# Fitting a helical minibinder to PduU

An exposed β-sheet poses a mixed chemical problem: a binder must cover its nonpolar side chains while accommodating the hydroxyl and carboxylate groups among them, which are costly to take out of water. PduU, a shell protein of the propanediol utilization microcompartment in Enterobacteriaceae, presents such a surface, bordered by loops and a helix.

Target sequence: MKPCGDRWWRDNGKTTDNGSHDSGIRAGKQVTLAHLIANPGKDLFKKLGLQDAVSAIGILTITPSEASIIACDIATKSGAVEIGFLDRFTGAVVLTGDVSAVEYALKQVTRTLGEMMQFTTCSITRT

Starting binder: SIEELKAAQRHFRQEMLPKIRAGEKEAKRNGDKELMAEVKQSKRNYRMVMMIFAIALQEAIEANQ

The 65-residue binder lays two helices across the site. The first runs over target Leu33, His35, Thr61 and Thr90, and the second extends from target Phe89 past Asp87 and Phe85 to Leu44. All structures and outcomes here are computed rather than measured, so real binding may differ. Each mutant is made from and compared with the current lead, the best design up to that point.

## Met48Glu

Replacing binder Met48 with glutamate leaves predicted affinity essentially unchanged. Both side chains rest against target Phe85, so the methylene groups of glutamate may supply enough nonpolar surface here. The starting design remains the current lead.

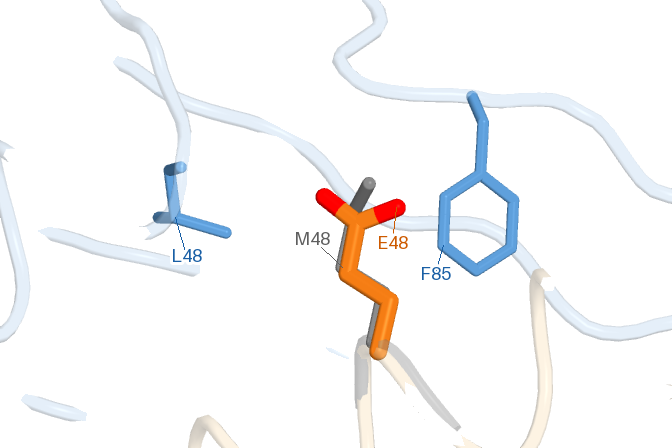
Met48Glu beside target Leu48 and Phe85, with the old side chain in gray, the new one in orange and target residues in blue. Here and below, any dashes link polar atoms that lie close in one sampled model; the text goes by what most predictions agree on, which may be fewer bonds.

## Ile20Ala and Glu59Asp

Together, Ile20Ala and Glu59Asp are expected to reduce affinity, and both are dropped. In the first helix, Ile20 lies against target Thr90, whereas alanine only grazes target Phe89. Asp59 preserves the hydrogen bond to the backbone of target Gly41 but loses the accompanying packing. Either shortened side chain could be responsible.

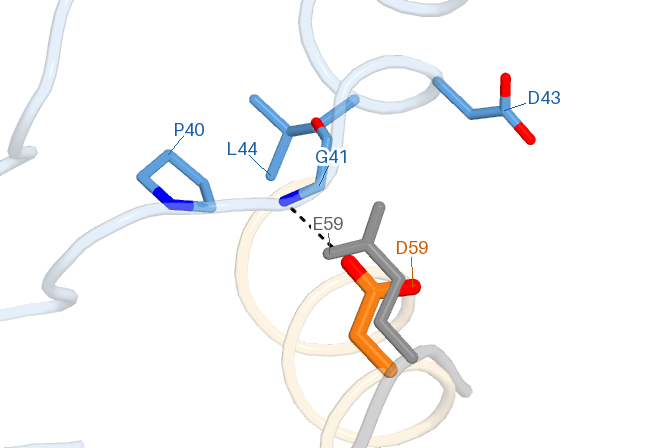
The Glu59Asp substitution near target Pro40, Gly41, Asp43 and Leu44.

## Glu59Ala

The Glu59Ala mutant ranks level with the current lead and is not kept. Alanine gives up the hydrogen bond to target Gly41. Nearby, binder Met48 and Ile52 gain nonpolar contacts, while Ile55 loses target Lys47. The hydrogen bond appears dispensable, which points toward Ile20Ala as the cause of the preceding loss.

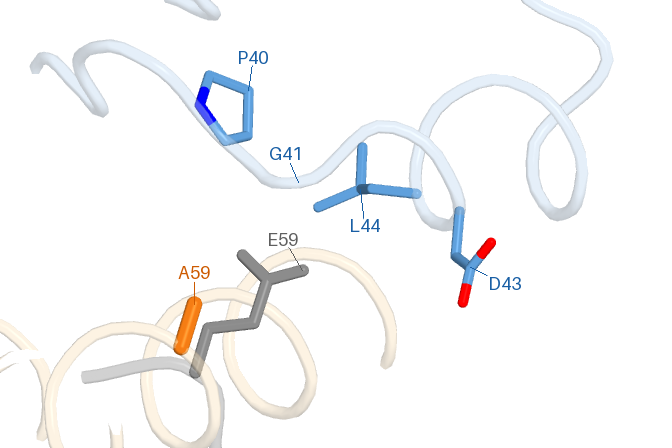
Glu59Ala with target Pro40, Gly41, Asp43 and Leu44.

## Glu38Ile

With Glu38Ile, the binder is predicted to bind more tightly. Glutamate at this second-helix position scarcely reaches target Phe89, but isoleucine packs against that loop residue, joining binder Leu35 and Val39. A hydrocarbon probably covers the aromatic ring better than a carboxylate that prefers water. Elsewhere, binder Glu15 gains hydrogen bonds to target Thr32 and Thr61, and binder Phe12 loses target Ile59. This mutant becomes the current lead.

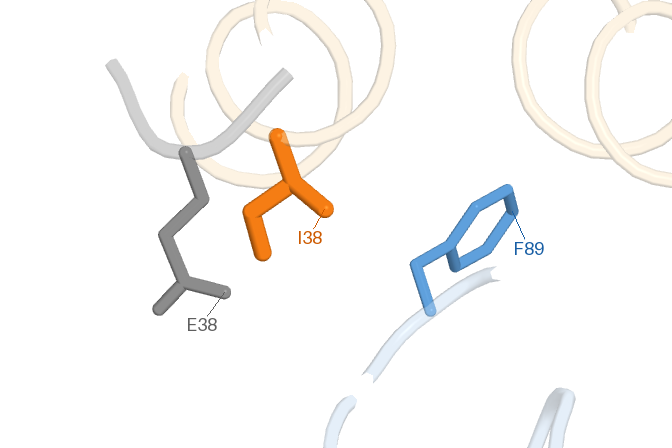
Glu38Ile next to target Phe89.

## His11Ser and Ser42Ala

Combining His11Ser with Ser42Ala has little effect on predicted binding, so the lead stands. His11 packs against target Thr32 and Leu33 and hydrogen-bonds to the Thr32 backbone, while serine only brushes them. Ala42 lacks the hydroxyl that bonded to target Asp87. Binder Glu15 also loses its hydrogen bonds, as Phe12 regains target Ile59. These polar contacts may be worth little more than the bonds to water they replace.

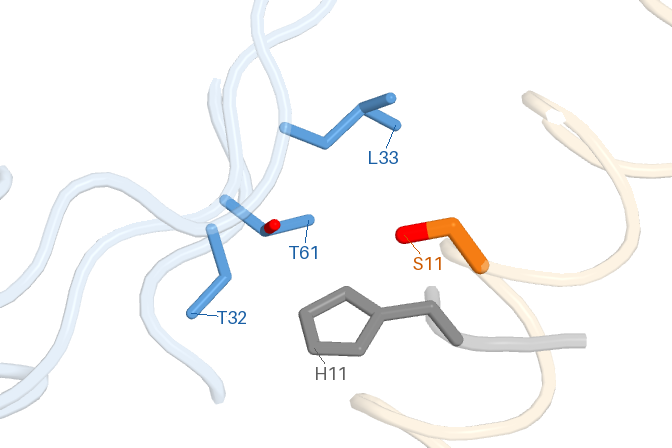
His11Ser among target Thr32, Leu33 and Thr61.

## Met51Leu

Met51Leu scores on a par with the current lead and is set aside. Methionine touches both Lys47 and Leu48 on the target helix, and the shorter leucine retains only Leu48. The lysine contact therefore seems to add little.

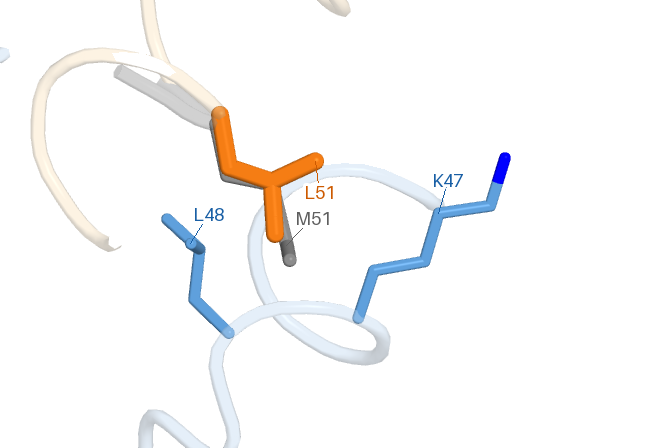
Met51Leu alongside target Lys47 and Leu48.

## Met16Ile

No appreciable change in affinity is expected from Met16Ile, and the lead keeps methionine. Either residue covers target Thr61 and Thr90, suggesting that the position accepts nonpolar side chains of different shapes. Once again, binder Glu15 loses its hydrogen bonds while Phe12 recovers target Ile59.

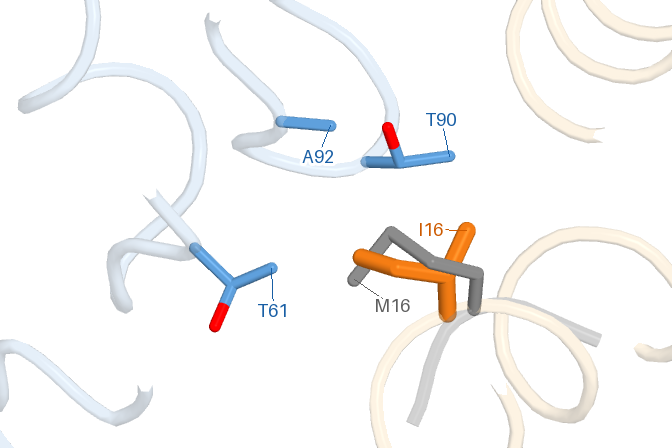
Met16Ile with target Thr61, Thr90 and Ala92.

## Lys19Ala

Lys19Ala is predicted to destabilize the complex and is rejected. The lysine lies along target Thr90 and donates a hydrogen bond to its backbone. Alanine does neither, making only glancing contact with target Phe89, and binder Glu15 loses its bond to target Thr61. Lysine probably suits this loop because its long chain provides packing while delivering an amino group to a backbone carbonyl.

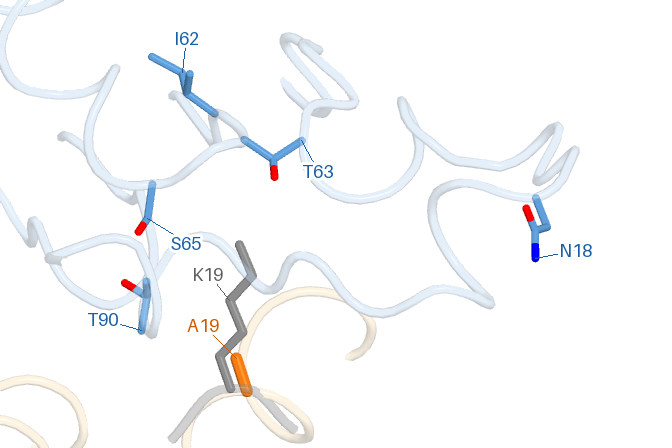
Lys19Ala amid target Asn18, Ile62, Thr63, Ser65 and Thr90.

## Ile38Val

Shortening binder Ile38 to valine leaves the ranking much as it was. Valine still meets target Phe89, consistent with a preference for nonpolar character more than for an exact size. Isoleucine is retained.

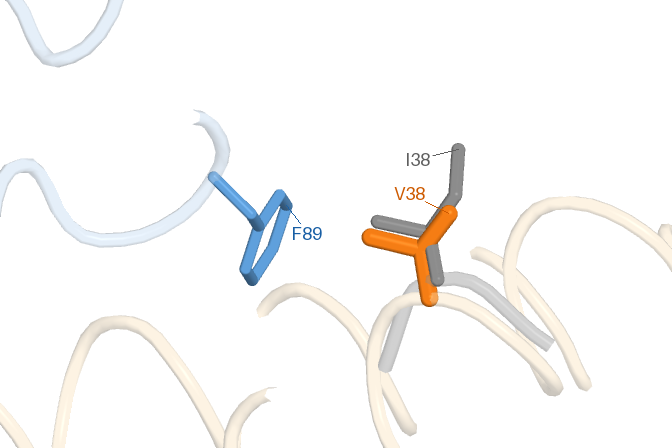
Ile38Val beside target Phe89.

## Ile20Leu

The Ile20Leu mutant is predicted to bind about as tightly as the current lead, which stays in place. Leucine makes only marginal contact with target Thr90, so close packing there seems unnecessary. If alanine was costly at this position, the reason may be a more general loss of nonpolar bulk.

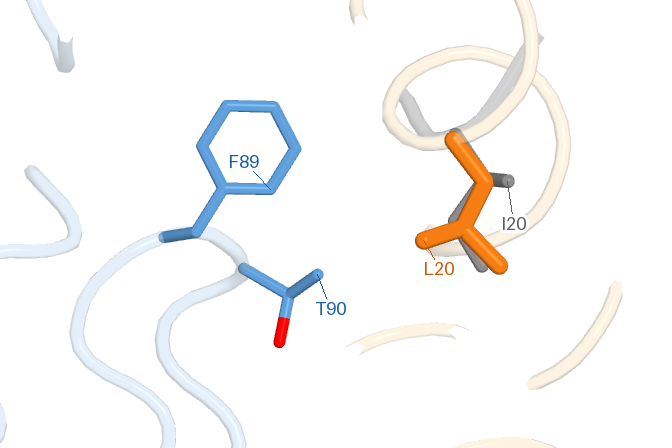
Ile20Leu near target Phe89 and Thr90.

## Pro18Val

Pro18Val scores about even with the current lead and is not adopted. Proline skims target Asp22, valine finds no consistent partner, and binder Phe53 loses contact with target His35. Removing a proline can regularize a helix, but no net benefit appears here.

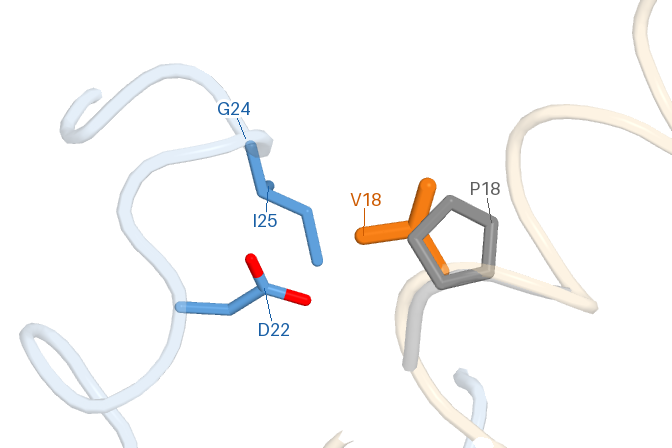
Pro18Val near target Asp22, Gly24 and Ile25, with the old binder superimposed on the new pose.

## Ile20Glu and Phe53Thr

The mutant carrying Ile20Glu and Phe53Thr ranks far lower and is discarded. In the lead, Ile20 contacts target Thr90, and Phe53 spans target His35 and Ile59. The mutant cannot be placed reliably on PduU, so its contacts are unknown. Adding charge at one nonpolar position while shrinking another plausibly disrupts packing on both helices, but the effects cannot be separated.

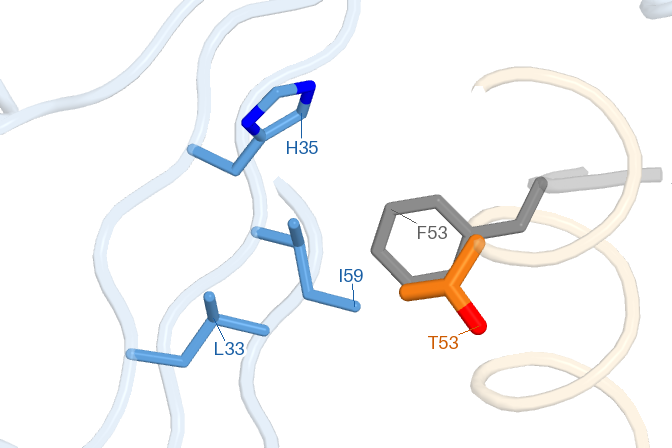
The Phe53Thr substitution with target Leu33, His35 and Ile59.

## Glu59Asp

On its own, Glu59Asp is predicted to be neutral, and the lead is unchanged. The shorter aspartate loses the backbone hydrogen bond and hardly reaches target Gly41. Although the background now includes Ile38, this result strengthens the inference that Ile20Ala weakened the earlier double mutant in the predictions.

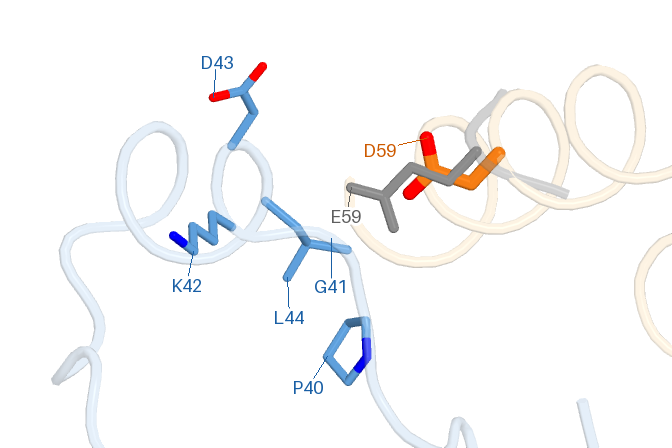
Glu59Asp beside the target segment from Pro40 to Leu44.

## Asn45Leu and Met48Val

Asn45Leu with Met48Val is expected to reduce affinity sharply, and neither is carried forward. Leu45 still packs against target Phe85 and Asp87 but cannot reproduce the hydrogen bond from asparagine to Asp87. Val48 keeps contact with target Phe85, although binder Val49 loses it. Covering a carboxylate without offering a donor is a likely penalty. However, valine also favors helices less than methionine does, and neither substitution is tested alone.

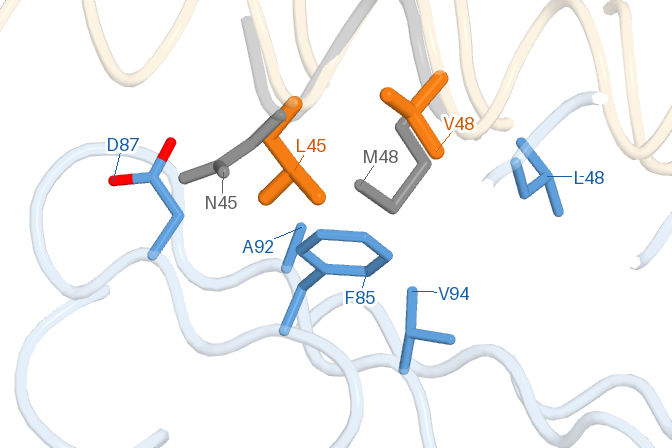
Asn45Leu and Met48Val opposite target Leu48, Phe85, Asp87, Ala92 and Val94.

## Ala56Thr

Ala56Thr scores above the current lead and replaces it. Alanine sits against target Ile37, whereas threonine lightly touches target Ile37, Leu44 and Thr127. Binder Phe12 regains target Ile59, and binder Phe53 loses target His35. The larger side chain may adjust how the helix is seated, but these contacts do not clearly explain the gain.

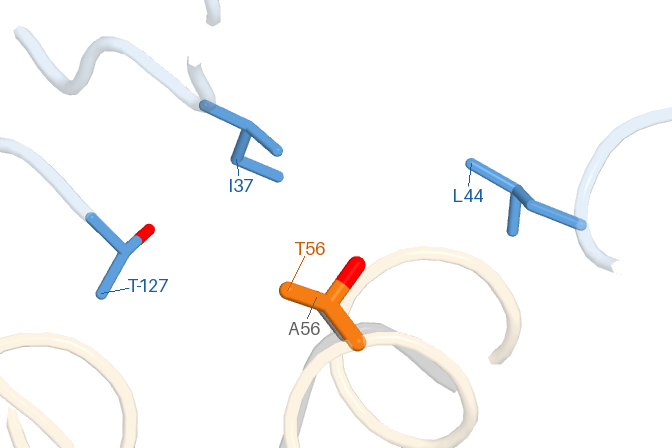
Ala56Thr among target Ile37, Leu44 and Thr127.

## Leu5Asn and Phe53Leu

Jointly, Leu5Asn and Phe53Leu are predicted to stabilize the complex, and both enter the lead. Asn5 preserves the packing of leucine against target Thr127 and adds a hydrogen bond to it. Leu53 contacts target Ile59 as phenylalanine did, suggesting that an aromatic ring is unnecessary. Binder Lys19 gains a hydrogen bond to target Ser65, while Glu15 loses its bonds to target Thr32 and Thr61. The benefit could come from the new polar pairing, a better nonpolar fit, or both.

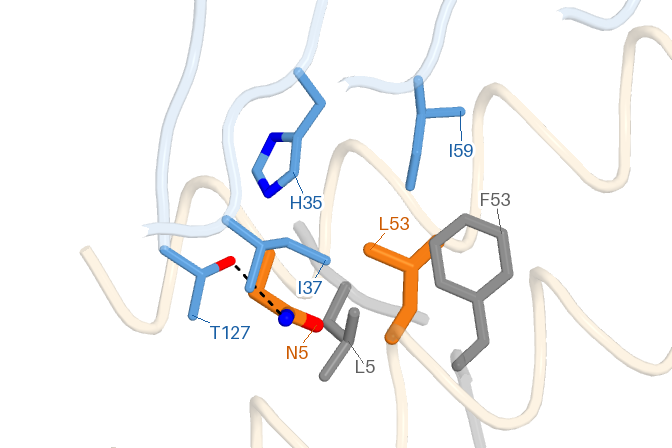
Leu5Asn and Phe53Leu with target His35, Ile37, Ile59 and Thr127.

## Ile38Met

Predicted affinity holds steady with Ile38Met, so isoleucine stays. Methionine covers target Phe89 as isoleucine and valine do, implying that branching matters less here than nonpolar surface.

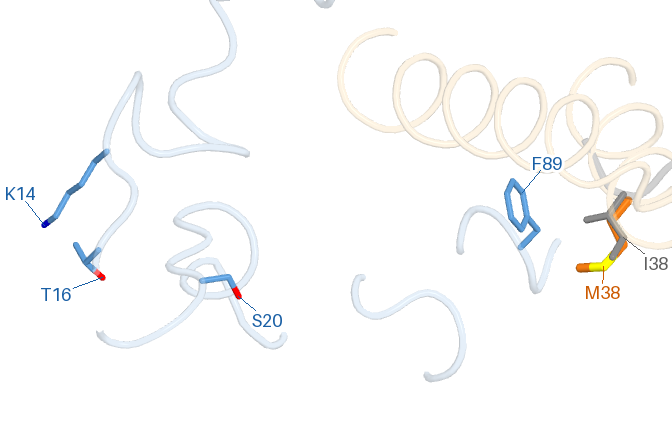
Ile38Met near target Lys14, Thr16, Ser20 and Phe89.

## Leu5Asn, Glu38Ile, Phe53Leu and Ala56Thr combined

The best design carries these four substitutions. It ranks far higher than the starting binder, and its interface is modelled with confidence.

Final sequence: SIEENKAAQRHFRQEMLPKIRAGEKEAKRNGDKELMAIVKQSKRNYRMVMMILAITLQEAIEANQ

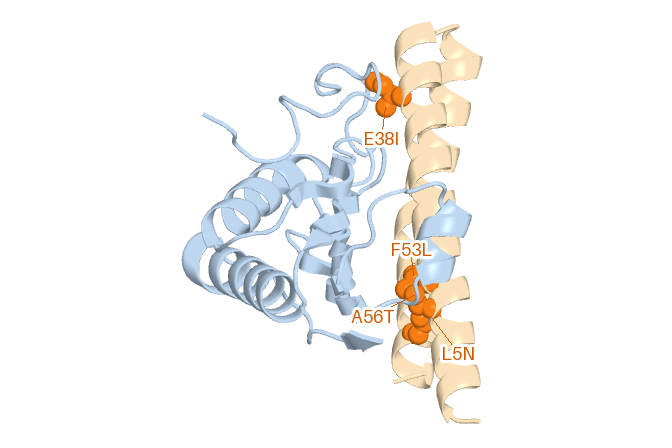
The whole complex, with PduU in pale blue, the binder in pale orange and side chains that differ from the start as orange spheres.

The predictions favor broad nonpolar coverage of the PduU sheet and its borders. Binder Phe12, Val49 and Leu53 gather around target Ile59, and binder Ile52 and Ile55 meet the target helix at Leu44. Binder position 38 favors a nonpolar residue against target Phe89, with isoleucine, valine and methionine serving similarly. Position 20 appears to need the bulk of isoleucine or leucine, and position 56 favors threonine over alanine beside target Ile37.

Among polar residues, the favored binder keeps Lys19 at the backbone of target Thr90 and Asn45 at target Asp87, and places Asn5 at target Thr127. Only the lysine is tested in isolation. Binder positions 11, 16, 18, 42, 51 and 59 tolerate the substitutions tried, and position 48 accepts glutamate. The predictions argue against truncating Lys19 or Ile20, against making positions 20 and 53 polar together, and against pairing leucine at 45 with valine at 48, which removes a hydrogen-bond partner from the target's Asp87.